The target is the Activator of Hsp90 ATPase N-terminal domain-containing protein from Sordariomycetes.

Target sequence: MGQTVSVQAQVEILAPPATVRSIFLDFAQYKNWHQGWDISPVDPGKEPSELKASDTLEVSMHGMTFHPTVTHNSPESFIWEGSVSGLLVGKHQFSFSPSKENPGGTTFIQSEEFRGPLTVLYWPWRNTEHNQPNWEAFNAALKKEAERTSF

Starting minibinder sequence: MTLQERFEDFARAFALERFGPDATVDLSVTIGPASYPERAHEIVRRLRAVIRSGDQIVTFTIDEN

Modelled complex:
């Protein structure tokens, strides 16, 4: 396929990467610091830190619910993938990198890469009102929560 | 309206709507190797918008082949 579309949003967080990752993976506590996102393993016996490749999630973001598959879970990143009828494939990545700008802190990046024949027609501009998650608001809320617990 | 013009209009509208008039928008078009490692031998036309507001950066990219 000739076209790939990606979106990336990042924020600098004044908290260690392990702290940011632990807050990110504590899905059950999201209701305490952010509205609009709800993430849970499909298997209720799975601890989020123990999620591995092929485990399935239920993800609800601003009124949209889908069931992606985890493809990676490490101290550096957490990745899931999902598709809509094979016509639009999305890889969503959360990265917890040591900050070069603020030693001891985290550069938190969330990104999605889309491919498939419908990619340019539907993302980012034809469906932004209904389909684009508000990642900058999530990133700001995560920053606020992580910095609150570190100070 | 070209794809590039639509992309740039979208990026400016996004920046204003989500961050307000003080956000910076850096728009570029480059030609070079695909960013996807398995296809780094492919030459693509890359449309990129980098939007900055405070401590946040949002980047939109389209690779055309």
């Amino acid at each position: 396929m000739g076209q790939t579309v990606s979106v990336q949003a990042q924020v600098e967080i004044l908290a260690p990467p392990a702290t940011v990752r632990s807050i990110f993976l504590d899905f059950a506590q999201y209701k305490n610091w952010h509205q609009g996102w709800d993430i849970s393993p499909v298997d209720p016996g799975k601890e989020p830190s123990e999620l591995k490749a092929s485990d399935t999630l239920e993800v609800s973001m601003h009124g949209m619910t889908f069931h992606p598959t985890v493809t990676h879970n490490s101290p550096e990143s957490f990745i899931w993938e999902g598709s809509v009828s094979g016509l639009l494939v999305g890889k969503h990545q959360f990265s917890f990198s040591p900050s070069k700008e603020n030693p001891g802190g985290t550069t938190f990046i969330q990104s999605e890469e889309f491919r498939g024949p419908l990619t340019v027609l539907y993302w980012p501009w034809r469906n932004t009102e209904h389909n684009q998650p508000n990642w900058e608001a999530f990133n700001a809320a995560l920053k606020k929560e992580a910095e609150r617990t570190s100070f | 309206m070209t794809l590039q013009e639509r992309f740039e209009d979208f990026a400016r509208a996004f920046a204003l709507e989500r961050f307000g008039p003080d956000a910076t928008v850096d728009l570029s078009v480059t030609i070079g190797p695909a960013s996807y490692p398995e296809r780094a031998h492919e030459i693509v036309r890359r449309l990129r918008a980098v939007i900055r507001s405070g401590d946040q950066i949002v980047t939109f990219t389209i690779d055309e082949n």

All structures and effects on binding here are computed, not measured, and reflect how a predictive model judges the interface.

## Round 1: position 56

Q: What does p.Gln56Asn, in the binder's third strand, do to the starting design?

A: It ranks far lower. Binder Gln56 rests against target Val11 and Glu136 and hydrogen-bonds to the Glu136 backbone. Asparagine keeps the amide but is one carbon shorter, so it may not reach, and no reliable complex is predicted. The starting design remains the parent, the design that substitutions are made on until a variant outranks it.

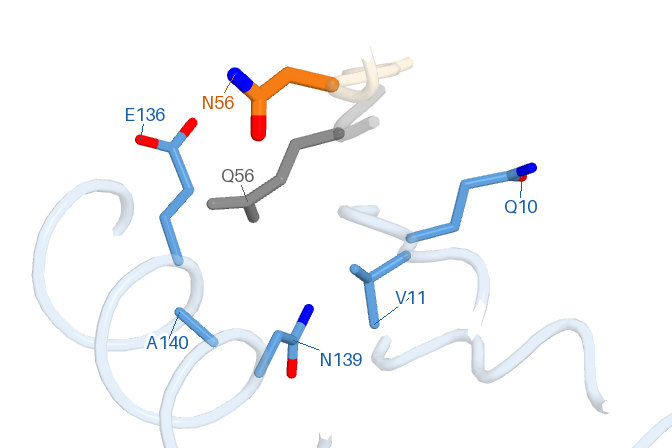
Binder p.Gln56Asn, with the old side chain gray, the new one orange, and target Gln10, Val11, Glu136, Asn139 and Ala140 blue. Only one of the repeated predictions is pictured each time, with dashes for its possible hydrogen bonds; the discussion ignores those that don't recur across predictions.

## Round 2: position 60

Q: How does a larger ring on the same strand, p.Phe60Trp, fare?

A: The variant is expected to be a much weaker binder. Binder Phe60 lies against target Val7, and tryptophan's double ring may be too bulky there, though its placement is uncertain.

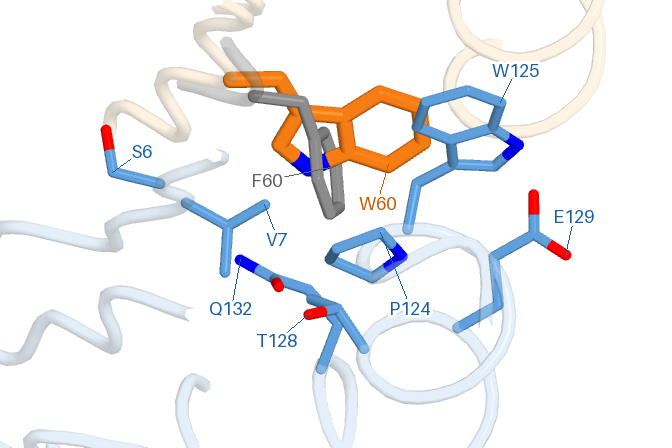
Binder p.Phe60Trp near target Val7, Pro124, Trp125 and Thr128.

## Round 3: positions 14, 57 and 59

Q: What happens when p.Phe14Thr/p.Ile57Val/p.Thr59Ser shrinks three side chains?

A: The set is computed to be highly unfavorable. In the parent, Phe14 on the first helix grazes target Glu136, while Ile57 and Thr59 form backbone hydrogen bonds with target Gln10 and Gln8. Such bonds need no particular side chain, so lost packing or a less stable strand may be responsible.

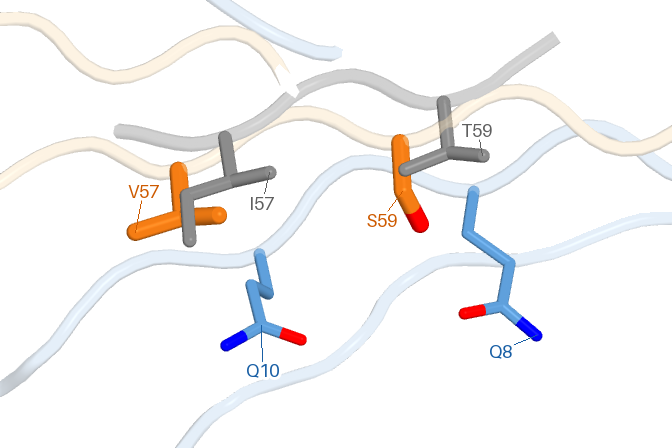
Binder p.Ile57Val/p.Thr59Ser beside target Gln8 and Gln10.

## Round 4: positions 14 and 63

Q: Where does p.Phe14Gln/p.Asp63Ala rank?

A: It ranks lower than the parent. The binder's helix loses an aromatic ring, and strand residue 63, whose backbone pairs with target Thr4, loses its charge. With no dependable model of the complex, the two effects cannot be separated.

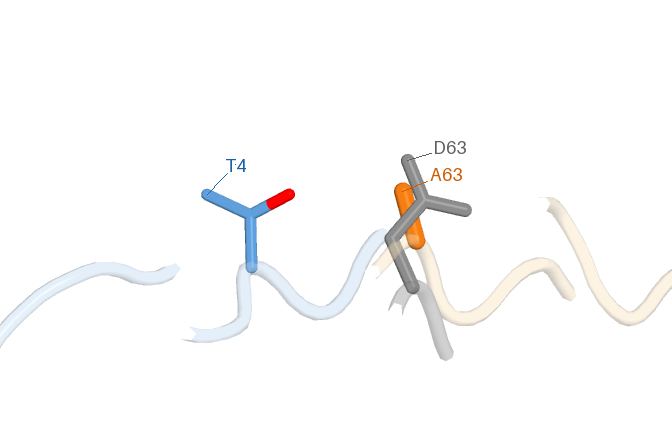
Binder p.Asp63Ala beside target Thr4.

## Round 5: position 7

Q: What follows from p.Phe7His in the first helix?

A: A weaker binder is expected. Binder Phe7 only brushes target Trp125. Histidine is smaller and more polar, so it may be less suited to that contact or to the binder's own core.

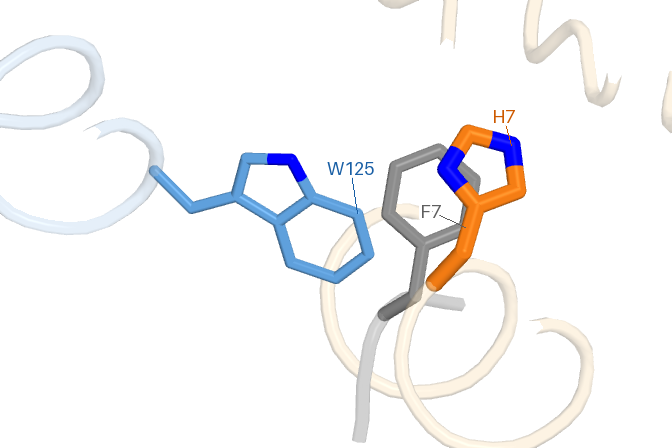
Binder p.Phe7His near target Trp125.

## Round 6: positions 18, 59 and 62

Q: How does p.Arg18Asn/p.Thr59Ile/p.Ile62Leu compare with the parent?

A: It is computed to be unfavorable. Arg18 on the binder's helix forms a salt bridge with target Glu136, which short, neutral asparagine cannot do. Leucine also changes the shape of binder residue 62, which meets target Val5 and Trp125. Any of the three substitutions could contribute.

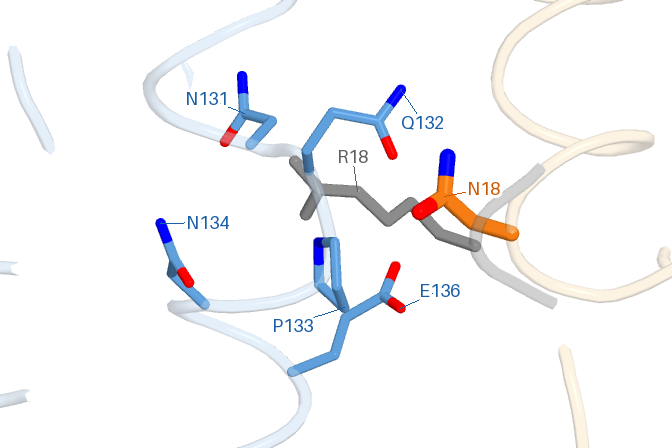
Binder p.Arg18Asn near target Pro133, Asn134 and Glu136.

## Round 7: positions 19 and 62

Q: What is the effect of p.Phe19Tyr/p.Ile62Phe?

A: The pair ranks lower. Binder Phe19 leans on target Glu136, and tyrosine adds a hydroxyl that needs water or a partner. Phenylalanine at binder position 62 adds bulk by target Val5 and Trp125. Either might disturb the fit.

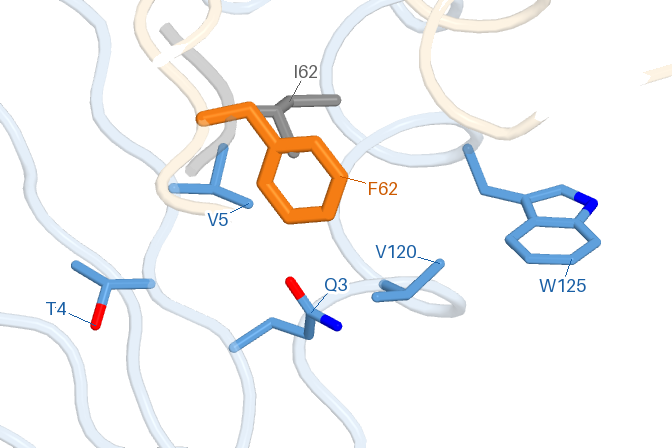
Binder p.Ile62Phe near target Val5, Val120 and Trp125.

## Round 8: position 62

Q: What about a polar side chain here, p.Ile62Gln?

A: This design is expected to be a far weaker binder. Isoleucine is hydrophobic and branches close to the backbone, which suits both a strand and the surface of target Val5 and Trp125. Glutamine probably gives up both advantages.

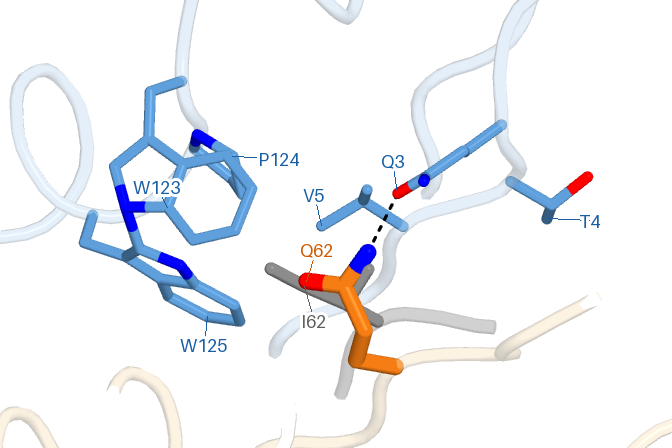
Binder p.Ile62Gln near target Val5, Trp123 and Trp125.

## Round 9: position 56

Q: How does the strand respond to p.Gln56Val?

A: The substitution is computed to be strongly unfavorable. Valine suits strands, but its side chain cannot hydrogen-bond to the backbone of target Glu136. Together with round 1, this suggests that the position needs both glutamine's length and its amide.

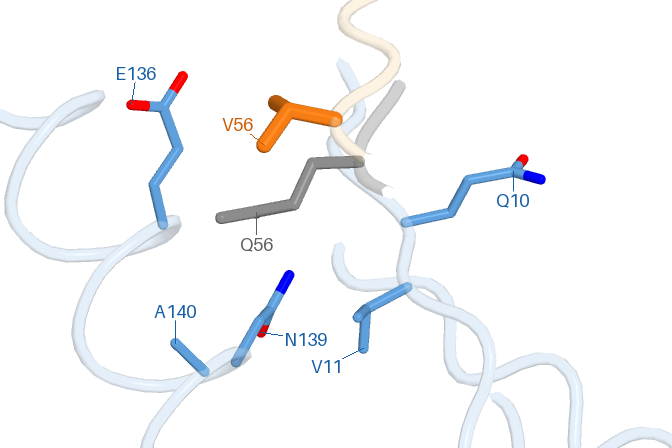
Binder p.Gln56Val near target Val11 and Glu136.

## Round 10: position 6

Q: What does p.Arg6Val do in the first helix?

A: It ranks far lower. Binder Arg6 has no consistent target partner in this parent, so contacts do not explain the drop. Valine's poor fit to helices is one possible cause.

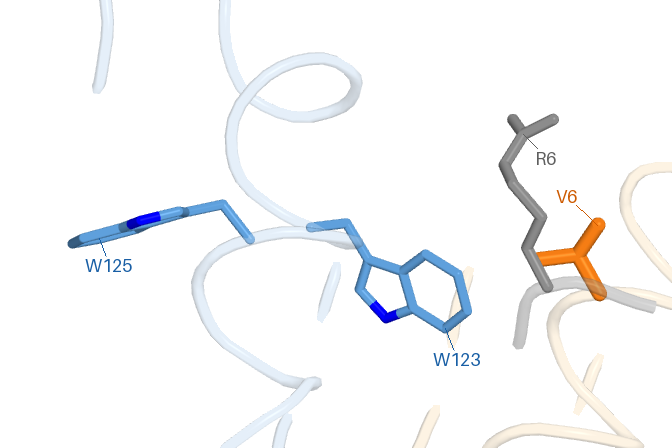
Binder p.Arg6Val near target Trp123 and Trp125.

## Round 11: position 63

Q: What comes of lengthening an acidic side chain with p.Asp63Glu?

A: The variant is expected to be a stronger binder and becomes the parent. Both residues make the same backbone hydrogen bond with target Thr4, so the contacts offer no explanation. Glutamate generally suits strands better than aspartate and may steady the pairing.

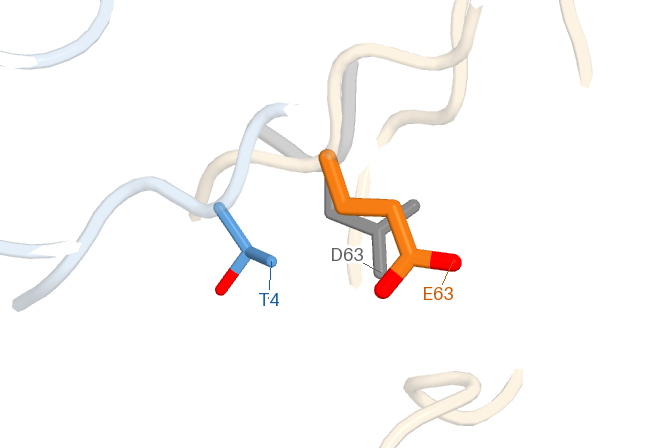
Binder p.Asp63Glu beside target Thr4.

## Round 12: positions 10 and 19

Q: How does the helix take p.Phe10Leu/p.Phe19Tyr?

A: The design ranks far below the new parent. There, binder Phe10 nestles against target Pro124, Trp125 and Thr128, where leucine may be a poor stand-in for a flat ring. Binder Tyr19 also appears in round 7 and could share the blame.

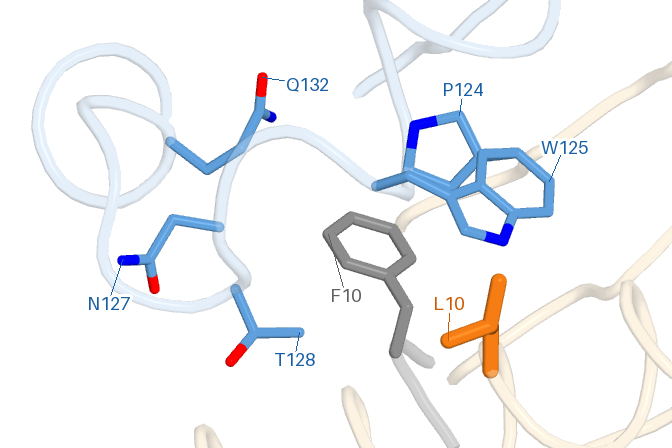
Binder p.Phe10Leu near target Pro124, Trp125 and Thr128.

## Round 13: positions 10 and 57

Q: What is predicted for p.Phe10Asn/p.Ile57Phe?

A: A much weaker binder is expected. A small amide replaces the binder ring facing target Trp125, while a bulky ring replaces the isoleucine lying along target Gln10. Lost hydrophobic packing is plausible, but no trustworthy bound structure emerges to show it.

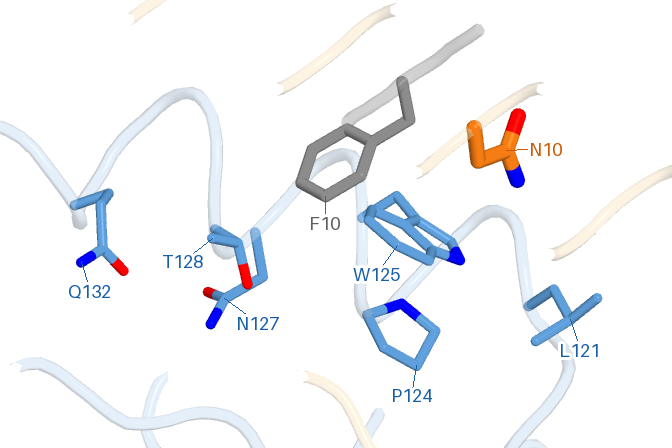
Binder p.Phe10Asn near target Pro124, Trp125 and Thr128.

## Round 14: positions 14, 60 and 63

Q: How does p.Phe14Val/p.Phe60Gln/p.Glu63Asn turn out?

A: It is computed to be very unfavorable. The binder loses two aromatic rings, including the one on target Val7, as well as the glutamate gained in round 11. Their individual costs are unknown.

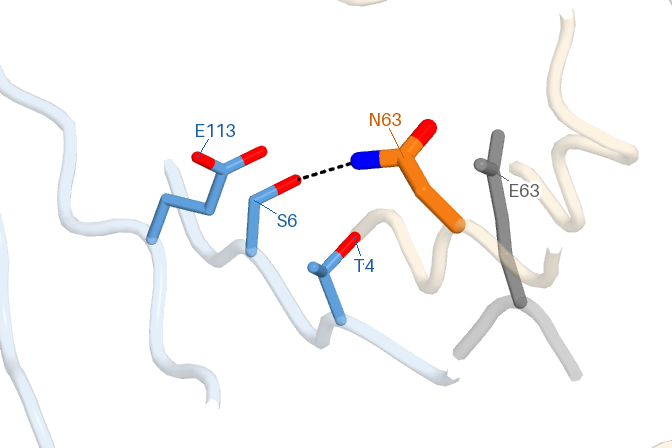
Binder p.Glu63Asn near target Thr4, Ser6 and Glu113.

## Round 15: positions 6, 27 and 36

Q: What happens with p.Arg6Glu/p.Leu27Asn/p.Tyr36Asp, spread over helix, first strand and loop?

A: The design ranks higher, and all three substitutions are kept. Binder Arg6, which in this parent touches target Trp125, gives way to a glutamate that forms a salt bridge with target Arg126. Binder residue 27 has no lasting target contact before or after, and Asp36 gives up the tyrosine's contact with target Glu113.

Elsewhere, binder Arg18 gains a hydrogen bond to the backbone of target Pro133, and binder Phe10 leaves target Pro124. The new charge pair is a plausible contributor, and glutamate suits a helix better than the valine of round 10, but it is not tested alone.

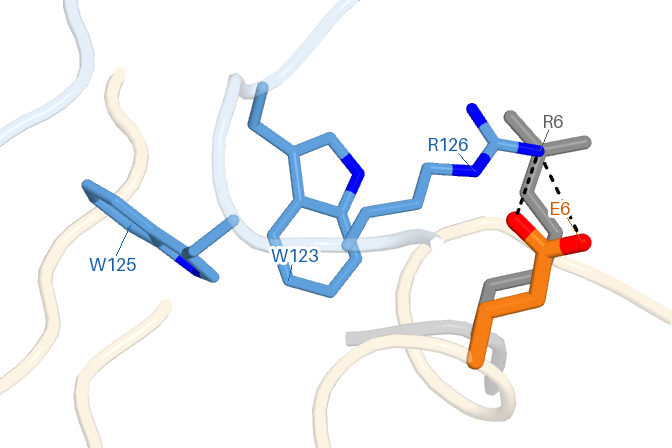
Binder p.Arg6Glu near target Trp123, Trp125 and Arg126.

## Round 16: position 55

Q: What does p.Asp55Tyr do in the loop before the third strand?

A: The result is expected to be a far weaker binder. Binder Asp55 forms a salt bridge with target Lys143. Tyrosine removes the charge and adds bulk, which may also upset the loop's shape.

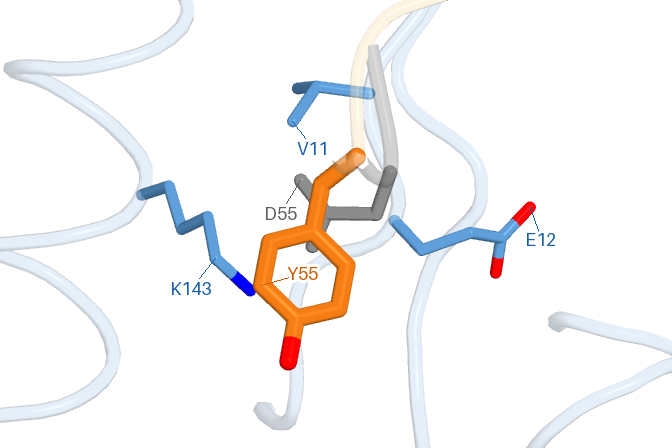
Binder p.Asp55Tyr near target Val11, Glu12 and Lys143.

## Round 17: positions 4 and 64

Q: How does p.Gln4Arg/p.Glu64Leu, near the binder's two ends, fare?

A: The pair is computed to be favorable and is carried forward. Binder Glu64 hardly reaches target Gly2 and Gln3, whereas leucine settles against target Gln3 and Val120. Binder Phe14 and Phe60 also gain contact with target Trp135. Better hydrophobic packing is a reasonable inference, although binder Arg4, which like the glutamine has no regular target contact, could help indirectly.

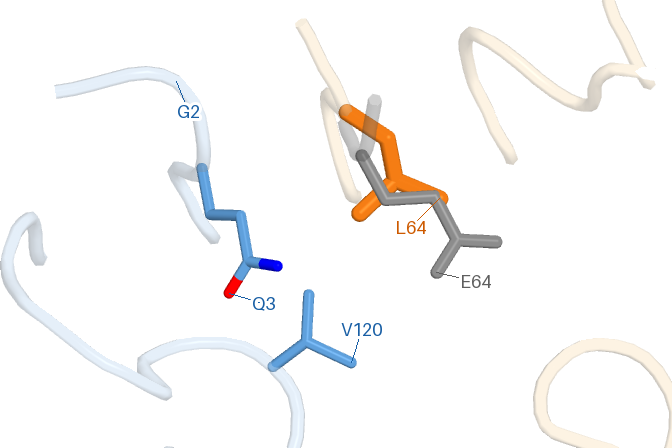
Binder p.Glu64Leu near target Gly2, Gln3 and Val120.

## Round 18: position 10

Q: What is the effect of enlarging a helix ring with p.Phe10Trp?

A: It ranks lower. Tryptophan keeps the phenylalanine's contact with target Trp125 and adds one with target Pro124, so the contacts do not account for the result. Touching more of the target need not mean fitting it better.

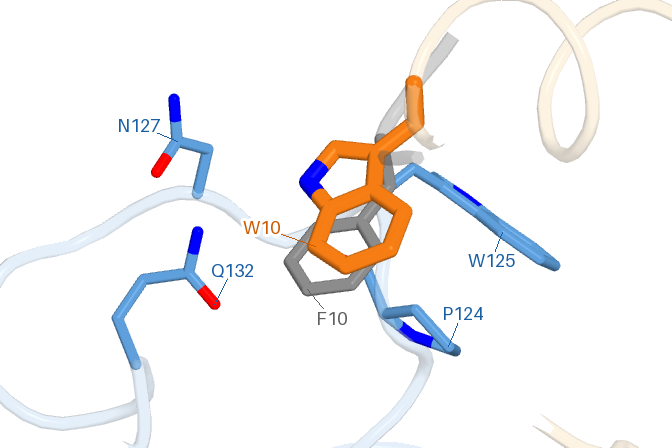
Binder p.Phe10Trp near target Pro124 and Trp125.

## Round 19: positions 14, 55 and 59

Q: How do the conservative substitutions p.Phe14Tyr/p.Asp55Glu/p.Thr59Ser add up?

A: They are computed to be strongly unfavorable. Binder Tyr14 abandons target Trp135 to hydrogen-bond with target Glu136. Binder Glu55 forms a salt bridge with target Lys143, which Asp55 only skims in this parent, and binder Ser59 keeps the backbone bond to target Gln8.

Other binder residues shift too. Phe7 gains contact with target Trp125, and Phe10 and Phe60 with target Pro124, but Phe60 loses target Trp125 and Trp135, and Gln56 loses its bond to the target Glu136 backbone. These losses may outweigh the gains.

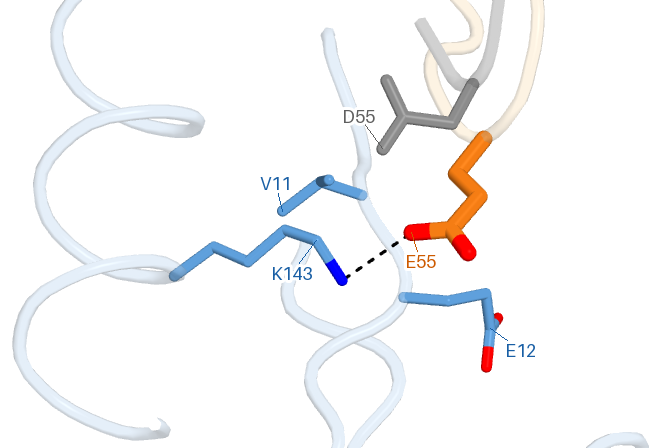
Binder p.Asp55Glu near target Val11, Glu12 and Lys143.

## The final design and what the target wants

The best design comes from round 17. It carries p.Gln4Arg/p.Arg6Glu/p.Leu27Asn/p.Tyr36Asp/p.Asp63Glu/p.Glu64Leu and is expected to be a much stronger binder than the start.

Final sequence: MTLREEFEDFARAFALERFGPDATVDNSVTIGPASDPERAHEIVRRLRAVIRSGDQIVTFTIELN

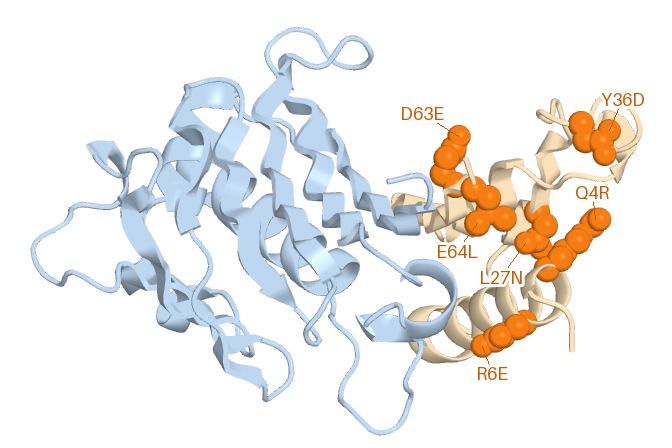
The final complex, with the target pale blue, the binder pale orange, and side chains that differ from the start as orange spheres.

The predictions favor a binder strand that pairs through the backbones of residues 57, 59, 61, 63 and 65 with target Gln10, Gln8, Ser6, Thr4 and Gly2, with glutamate preferred to aspartate at 63. The binder side chains in between are hydrophobic: Val58 on target Ala9, Phe60 on target Val7, Trp125 and Trp135, Ile62 on target Val5 and Trp123, and Leu64 on target Gln3 and Val120. From the helix, binder Leu3 covers target Val120, and binder Phe7, Phe10 and Phe14 meet target Trp123, Trp125 and Trp135.

Around this core, the predictions favor an acid at binder position 6 facing target Arg126, and keeping binder Asp55 near target Lys143. Target Glu136 is met by the charge of binder Arg18, the ring of binder Phe19 and the long amide of binder Gln56. In the binder, they argue against shortening Gln56, enlarging Phe10 or Phe60 to tryptophan, making positions 7 or 62 more polar, and placing valine at 6 or tyrosine at 55.